The target was a cyclic nucleotide-binding domain-containing protein from Pseudomonadota, possibly a single domain of a longer chain.

Target sequence: MSAFGALPDTFIEKVLQFGELVHLEKGELLFRKGERPESFFIVLSGDITIYDDTDAGRHNIRTTDIGESLGFPAMIALRPRMFSSVANCDCLVLRITSQHFAELYEWNLPQFAIFYMNLSRDMSRFLRNCAGVSDENDAVSD

Its site combined helix, strand and loop residues into a largely nonpolar surface with several charged groups. The binder was a 112-residue nanobody (VHH).

Starting design: EVQLVESGGGLVQAGGSLRLSCVASGIILSFLLVAWYRQPPGNERDWVATITGDTTQYADSVKGRFTVSRDNAKNTLYLQMNSLEPEDTATYYCWDFKHNIWGQGTLVTVSS

Backbone model:
């Protein structure tokens, strides 16, 4: 589980308790291009596609699966969403606000650091997808 | 050898009640997150209810009528379903997030 890798159950449970469960039906948007980023998300069930609608047409960037995070780059950069995201099926996601994220920092800094590294790895994979690089060779250190 | 086994389904009249059980074997049900889902006939699987530690959450369609609970000593997850309606007809599944495993399902049919 990407976002929760190398973390103890006690930390993961705290994250699940702090966050808000969001249920999406197939075809519902989780976030829209241009929205203010108050939060990021972790997929608990199902999968979600991040895409861009440009003048050249729709471009799918990355599909996120169970345990992966999305929406973190916009929240951490304090910039409007650059992309939209849509549920491909019935999805359960965990919404984590910037305030919840700060509270995790204060609660357990060593484990927060591991969590932050996991989220940064998800962001690195997303960046590679934006540049057109495949994840097929997932042994590459990000 | 690792399994989740649901039971307690059956035919019930609208307005009735049922209690579903999900017994885990080969694992200890996670304190992280366990959930009930349902698949209505001819439709995709939908989320019903989640229990994370002591916190419970419900889909809007079942809120106030369904209650999820667990008994850690019996390694069992429960779904108490009250005021059943025909649209609650579905196969009900339990799911454990940590191990990403599903039970085989138990059929609930609510007749009008």
């Amino acid at each position: 589980m990407s976002a929760f890798g190398a973390l103890p159950d006690t930390f993961i449970e705290k994250v699940l308790q702090f966050g808000e469960l969001v249920h999406l039906e197939k075809g519902e948007l989780l976030f829209r291009k241009g929205e203010r980023p108050e939060s990021f998300f972790i997929v608990l069930s199902g999968d979600i596609t991040i895409y861009d609608d440009t003048d050249a047409g729709r471009h799918n960037i990355r599909t996120t699966d169970i345990g992966e995070s999305l929406g973190f780059p916009a929240m951490i950069a304090l910039r409007p969403r650059m992309f939209s995201s849509v549920a491909n099926c019935d999805c359960l996601v965990l919404r984590i606000t910037s305030q919840h994220f700060a509270e995790l920092y204060e609660w357990n800094l060593p484990q927060f650091a591991i969590f932050y590294m996991n989220l940064s790895r998800d962001m690195s994979r997303f960046l590679r997808n934006c540049a057109g690089v495949s994840d097929e060779n997932d042994a590459v250190s990000d | 050898e690792v399994q989740l086994v649901e039971s307690g389904g059956g035919l019930v009249q609208a307005g009735g009640s049922l209690r579903l059980s999900c017994v885990a074997s080969g694992i200890i049900l996670s304190f992280l997150l366990v959930a009930w889902y349902r698949q209505p006939p001819g439709n995709e699987r939908d989320w019903v209810a989640t229990i994370t530690g002591d916190t419970t959450q419900y889909a809007d369609s079942v809120k106030g009528r369904f209650t999820v609970s667990r008994d850690n000593a019996k390694n069992t997850l429960y779904l108490q379903m009250n005021s059943l309606e025909p649209e609650d007809t579905a196969t009900y599944y339990c799911w454990d997030f940590k191990h990403n495993i599903w039970g085989q399902g138990t059929l609930v049919t609510v007749s009008s």

Numbering runs sequentially along each chain and follows no antibody scheme. All structures and binding effects here were predicted by computation, not measured in a laboratory.

At the start, the binder's CDR1 loop met the target's helical residues Asp9, Ile12, Glu13 and Leu16, while CDR2 lay against Leu16 and Leu21. CDR3 reached target Met1, Phe4, Leu44, Ser45 and Ile66 and formed a salt bridge with Asp9. The framework added contacts with target His23, Lys26, Ser45, Asp90 and Leu92. Each variant was made from, and compared with, the best design so far, called the working design.

## Variant 1: Q57F/F97Y

Binder Gln57 in CDR2 rested on target Leu21, and Phe97 in CDR3 sat among target Met1, Phe4, Leu44 and Ile66. When it came to Q57F/F97Y, predicted binding got far worse, and no reliable pose emerged. The tyrosine hydroxyl may have suited its nonpolar surroundings poorly, but this pair could not separate the two mutations.

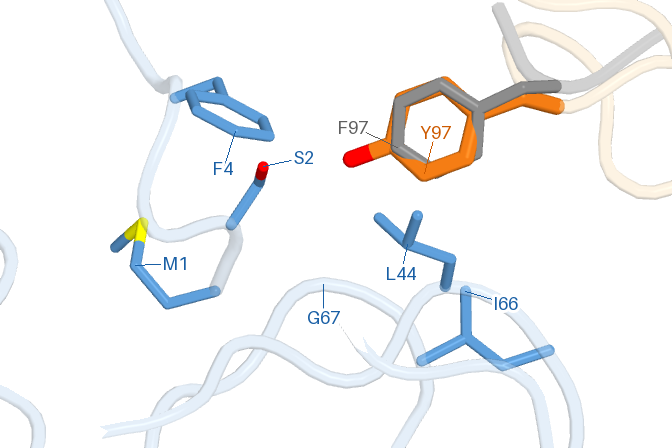
F97Y near target Met1, Phe4, Leu44 and Ile66, with the old side chain gray, the new one orange and target residues blue. Only one of the repeated predictions is pictured each time, with dashes for its possible hydrogen bonds; a bond that most other predictions lack is treated as absent in the text.

## Variant 2: L32I/L33F/T50F

In the binder's CDR1, Leu32 touched target Asp9, Ile12 and Glu13, and Leu33 touched target Leu16. Thr50 in CDR2 met target Leu21. After L32I/L33F/T50F, the binder showed a large loss in computed affinity and could not be placed with confidence. Two added rings may have crowded the interface, although no single mutation could be blamed.

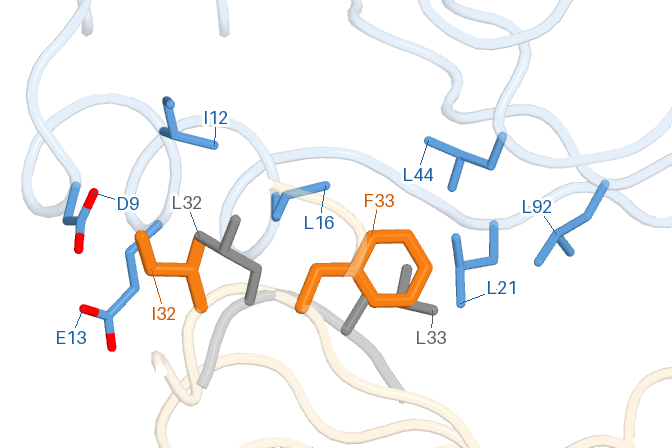
L32I and L33F beside target Asp9, Ile12, Glu13 and Leu16.

## Variant 3: Q57M/F97Y

Methionine replaced binder Gln57 beside target Leu21, and tyrosine again replaced Phe97 among target Met1, Phe4, Leu44 and Ile66. The pair seemed to hurt predicted binding badly, leaving the pose uncertain. A flexible side chain at position 57 had fared like a rigid ring, which pointed toward the shared F97Y.

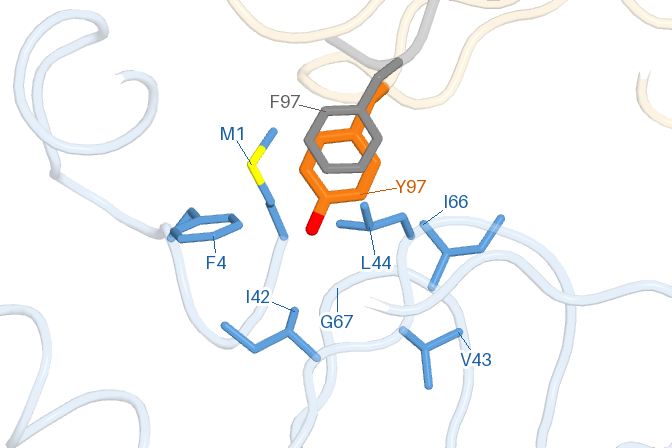
F97Y with target Met1, Phe4, Val43, Leu44 and Ile66.

## Variant 4: L33P/T50I/F97W

Binder Leu33 lay against target Leu16, Thr50 against target Leu21, and Phe97 against the nonpolar cluster around target Phe4. Swapped into the working design, L33P/T50I/F97W severely impaired modelled binding. No dependable complex was obtained. Proline restricts the backbone and tryptophan needs more room than phenylalanine, so loop distortion and crowding were both plausible.

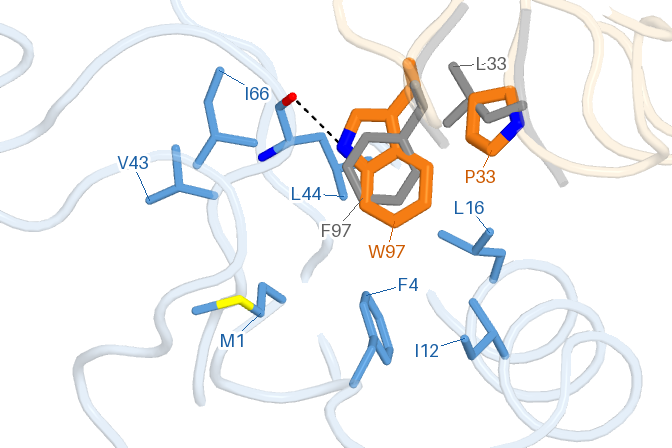
F97W and L33P near target Met1, Phe4, Leu16, Leu44 and Ile66.

## Variant 5: L32F

This single mutation put a ring in place of binder Leu32, which leaned on target Asp9, Ile12 and Glu13. The prediction made L32F a loser for binding by a wide margin, with no trustworthy pose to inspect. Both side chains are hydrophobic, so the likely problem was shape: a broad, rigid ring may not have fitted against the helix.

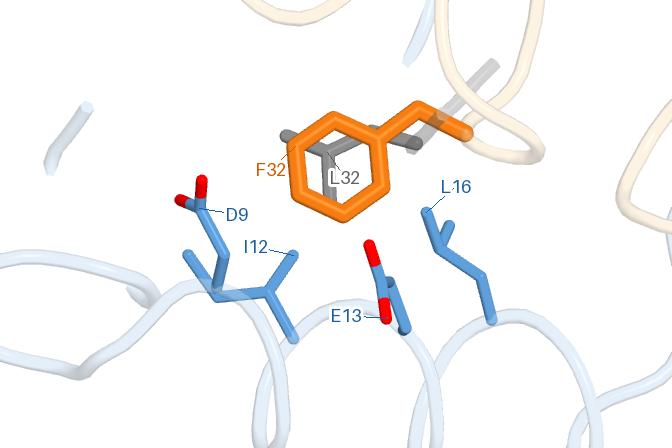
L32F beside target Asp9, Ile12, Glu13 and Leu16.

## Variant 6: L32W/G53S/F97S

Binder Leu32 contacted the target helix, Gly53 in CDR2 only grazed target Glu13, and Phe97 occupied the nonpolar cluster. L32W/G53S/F97S was classified as strongly reducing predicted affinity, and its placement was unresolved. Tryptophan probably repeated the bulk problem at position 32, while serine at 97 removed a large packing surface. Their shares, and that of G53S, remained unknown.

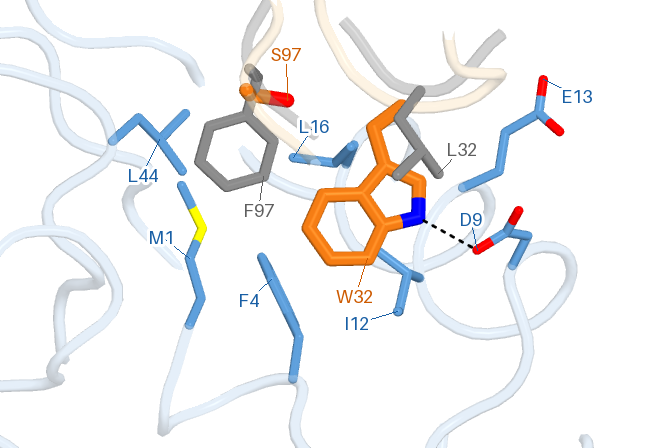
L32W and F97S with target Met1, Phe4, Asp9, Ile12, Glu13 and Leu44.

## Variant 7: F97Y

Here the only change was a hydroxyl on binder Phe97, the ring touching target Met1, Phe4, Leu44 and Ile66. With F97Y alone, computed binding got far worse, again without a credible pose. This mutation was therefore sufficient to account for variants 1 and 3, which said little about position 57. A hydroxyl lengthens the side chain and is costly to remove from water, and either property could have mattered in a snug nonpolar pocket.

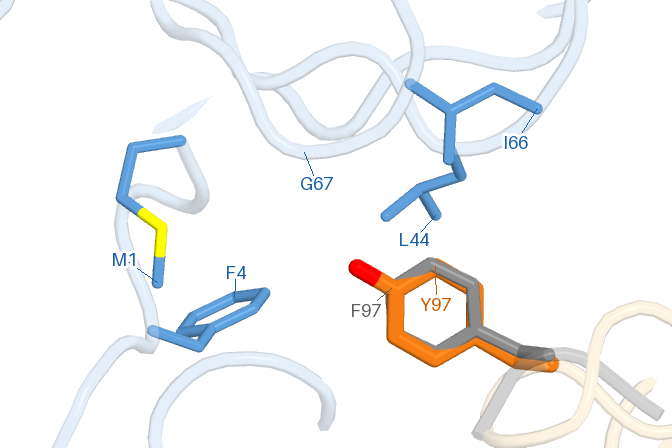
F97Y among target Met1, Phe4, Leu44, Ile66 and Gly67.

## Variant 8: I28T

Binder Ile28 in CDR1 had no persistent contact with the target. After I28T, the binder showed a gain in predicted affinity, and this variant became the working design. Thr28 made no lasting contact either, so the contacts did not explain the gain. An indirect effect on the loop was one possibility.

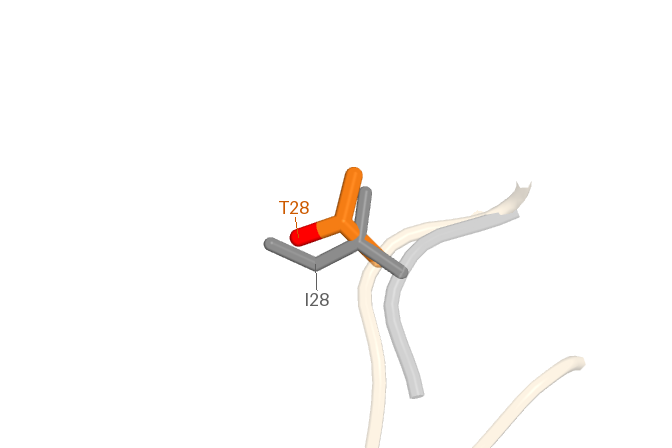
I28T, with no target residue close enough to be drawn.

## Variant 9: T50V/W95N/F97Y

Binder Thr50 met target Leu21, Trp95 in CDR3 covered target Leu44, Ser45 and Ile66, and Phe97 filled the adjoining pocket. T50V/W95N/F97Y appeared to hurt modelled binding greatly and was not kept.

The pose shifted. Val50 now touched target Leu92, and Asn95 had no stable partner. Tyr97 kept target Leu44 and Ile66 but left Met1 and Phe4, forming a backbone hydrogen bond with target Ser2 and a hydrogen bond to the backbone of Leu44. Binder Tyr37 traded its hydrogen bond to target Ser45 for one to that same backbone, and binder Trp47 lost its backbone hydrogen bond with target Asp90. The new bonds apparently did not repay the lost interactions, a reminder to judge an interface as a whole.

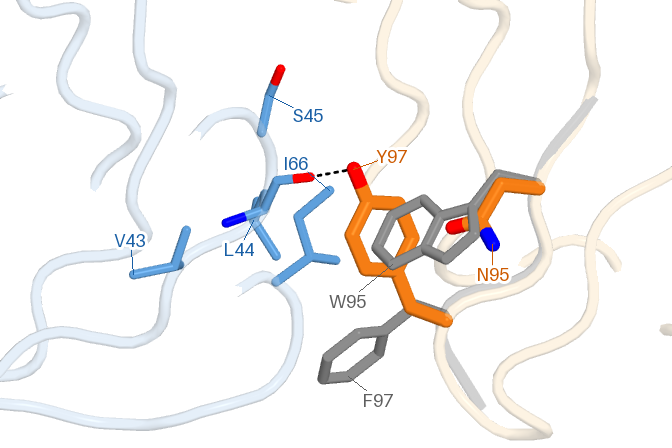
F97Y and W95N near target Val43, Leu44, Ser45 and Ile66, with the earlier binder superimposed on this variant's pose.

## Variant 10: F31N/Q57N

Binder Phe31 in CDR1 only brushed target Glu13, while Gln57 rested on target Leu21. The prediction made F31N/Q57N a winner for binding, and both mutations joined I28T in the working design. Asn31 settled against Glu13, and Asn57 kept the Leu21 contact. A small amide may have been a better neighbour for glutamate than a little-used ring, but neither mutation was tested alone.

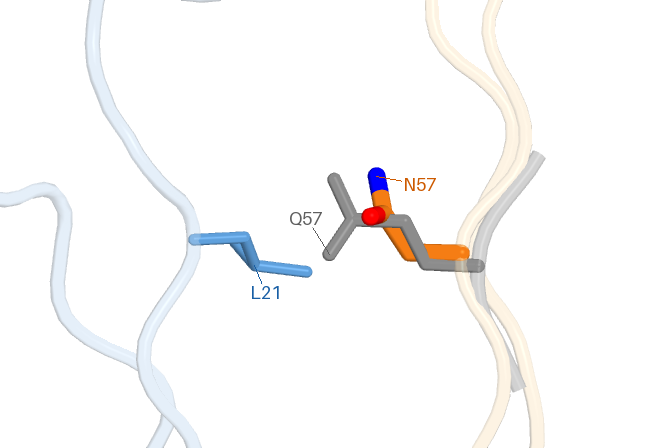
Q57N beside target Leu21.

## Variant 11: N31R/L32F/F97H

Binder Asn31 touched target Glu13, Leu32 now spanned target Asp9, Ile12, Glu13 and Leu16, and Phe97 remained in its pocket. N31R/L32F/F97H was classed as sharply lowering expected affinity, and no convincing pose was found. Arginine might in principle have paired with Glu13, but it came with the already unfavorable L32F and a polar ring at position 97, so its own effect could not be read.

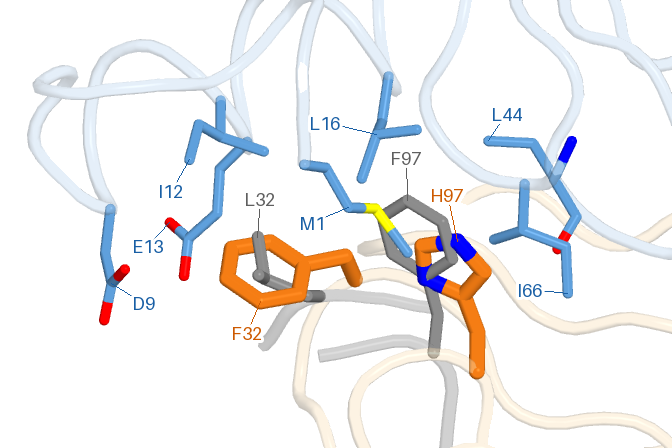
F97H and L32F with target Met1, Asp9, Ile12, Leu16, Leu44 and Ile66.

## Variant 12: F97V

Valine, small and branched, replaced binder Phe97 against target Met1, Phe4, Leu44 and Ile66. As for predicted binding, it got far worse. The binder adopted a different pose, in which Val97 touched target Leu16 instead. Nonpolar character alone was apparently insufficient, probably because valine was too short to span the pocket.

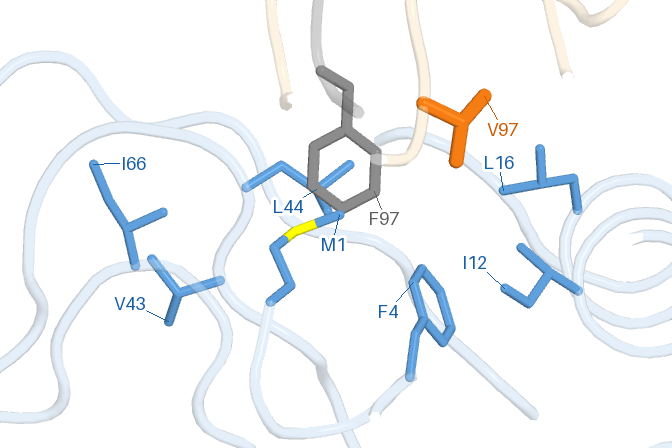
F97V with target Met1, Phe4, Leu16, Leu44 and Ile66.

## Variant 13: F97L

Leucine, one carbon larger than valine, next replaced binder Phe97 in the same pocket. After F97L, the binder showed a loss in computed affinity, though a milder one than with valine. Leu97 kept target Met1 and Leu44 and added Leu16, but missed Phe4 and Ile66. Binder Trp95 also lost contact with target Leu44. Leucine seemed to fill the space only partly, and Phe97 stayed.

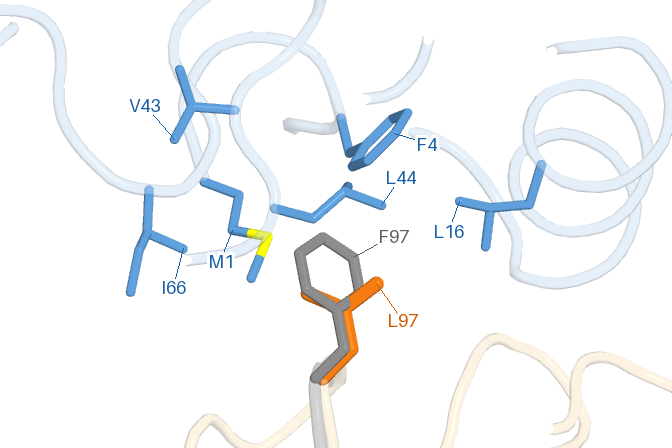
F97L among target Met1, Phe4, Leu16, Leu44 and Ile66.

## Variant 14: S30Y/N57K

Binder Ser30 in CDR1 had no regular target partner, and Asn57 lay on target Leu21. S30Y/N57K seemed to hurt predicted binding and was set aside. Tyr30 reached target Asp9 and Lys57 still touched Leu21, so the contacts gave no clear explanation. Placing a charge beside leucine may have carried a cost, as may the added bulk in CDR1.

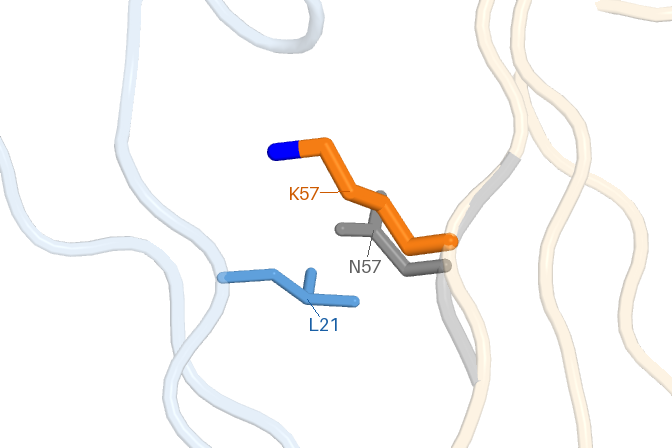
N57K beside target Leu21.

## Variant 15: L32I/T52S/D54S

Binder Leu32 contacted target Asp9, Ile12, Glu13 and Leu16. In CDR2, Thr52 pressed on target Leu16, and Asp54 just reached target Gln17. Introduced into the working design, L32I/T52S/D54S boosted modelled binding, and all three mutations were kept.

Ile32 retained those contacts except for Glu13, Ser52 only skimmed Leu16, and Ser54 had no consistent contact. Binder Leu33 gained packing against target Leu44. The loops may have seated better, or losing a negative charge near the acidic helix may have helped, but no mutation could be credited alone. The result also suggested that the phenylalanines, more than L32I, had been the difficulty in variant 2.

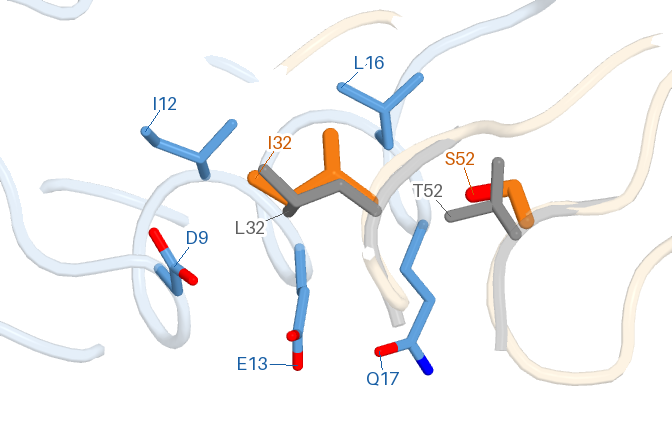
L32I and T52S near target Asp9, Ile12, Glu13, Leu16 and Gln17.

## The resulting design

Variant 15 was the best overall. It carried I28T/F31N/L32I/T52S/D54S/Q57N, had a confidently modelled interface, and was predicted to bind far better than the starting design.

Final sequence: EVQLVESGGGLVQAGGSLRLSCVASGITLSNILVAWYRQPPGNERDWVATISGSTTNYADSVKGRFTVSRDNAKNTLYLQMNSLEPEDTATYYCWDFKHNIWGQGTLVTVSS

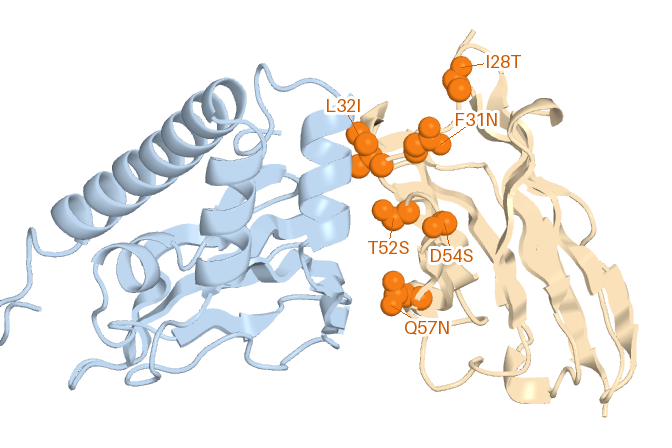
The whole final complex, with the target pale blue, the binder pale orange and side chains that differ from the start as orange spheres.

## What the predictions favored

The clearest preference was for phenylalanine at binder position 97, against target Met1, Phe4, Leu44 and Ile66. Tyrosine, valine and leucine each weakened predicted binding alone, while tryptophan, histidine and serine appeared only in unfavorable combinations. At binder position 32, the predictions favored leucine or isoleucine against the target helix, and every variant with a ring there fared much worse.

Around these positions, the final model placed binder Trp95 on target Leu44 and Ser45, binder Leu33 on target Leu44, and binder Thr50 and Asn57 on target Leu21. In the framework, Trp47 covered target Leu21, His23 and Leu92, and Tyr37 hydrogen-bonded to target Ser45. Binder Glu44 and Lys98 formed salt bridges with target Lys26 and Asp9, respectively. The framework residues and Lys98 were never varied, so their importance was untested, as was the possible repulsion between binder Asp46 and target Asp90.

At the periphery, the favored designs carried small, neutral polar residues at binder positions 28, 31, 52, 54 and 57, although only I28T was isolated. Overall, the predictions favored keeping a closely fitted nonpolar core with a modest polar rim, and avoiding aromatic bulk at position 32 or any added polarity or change of size at position 97.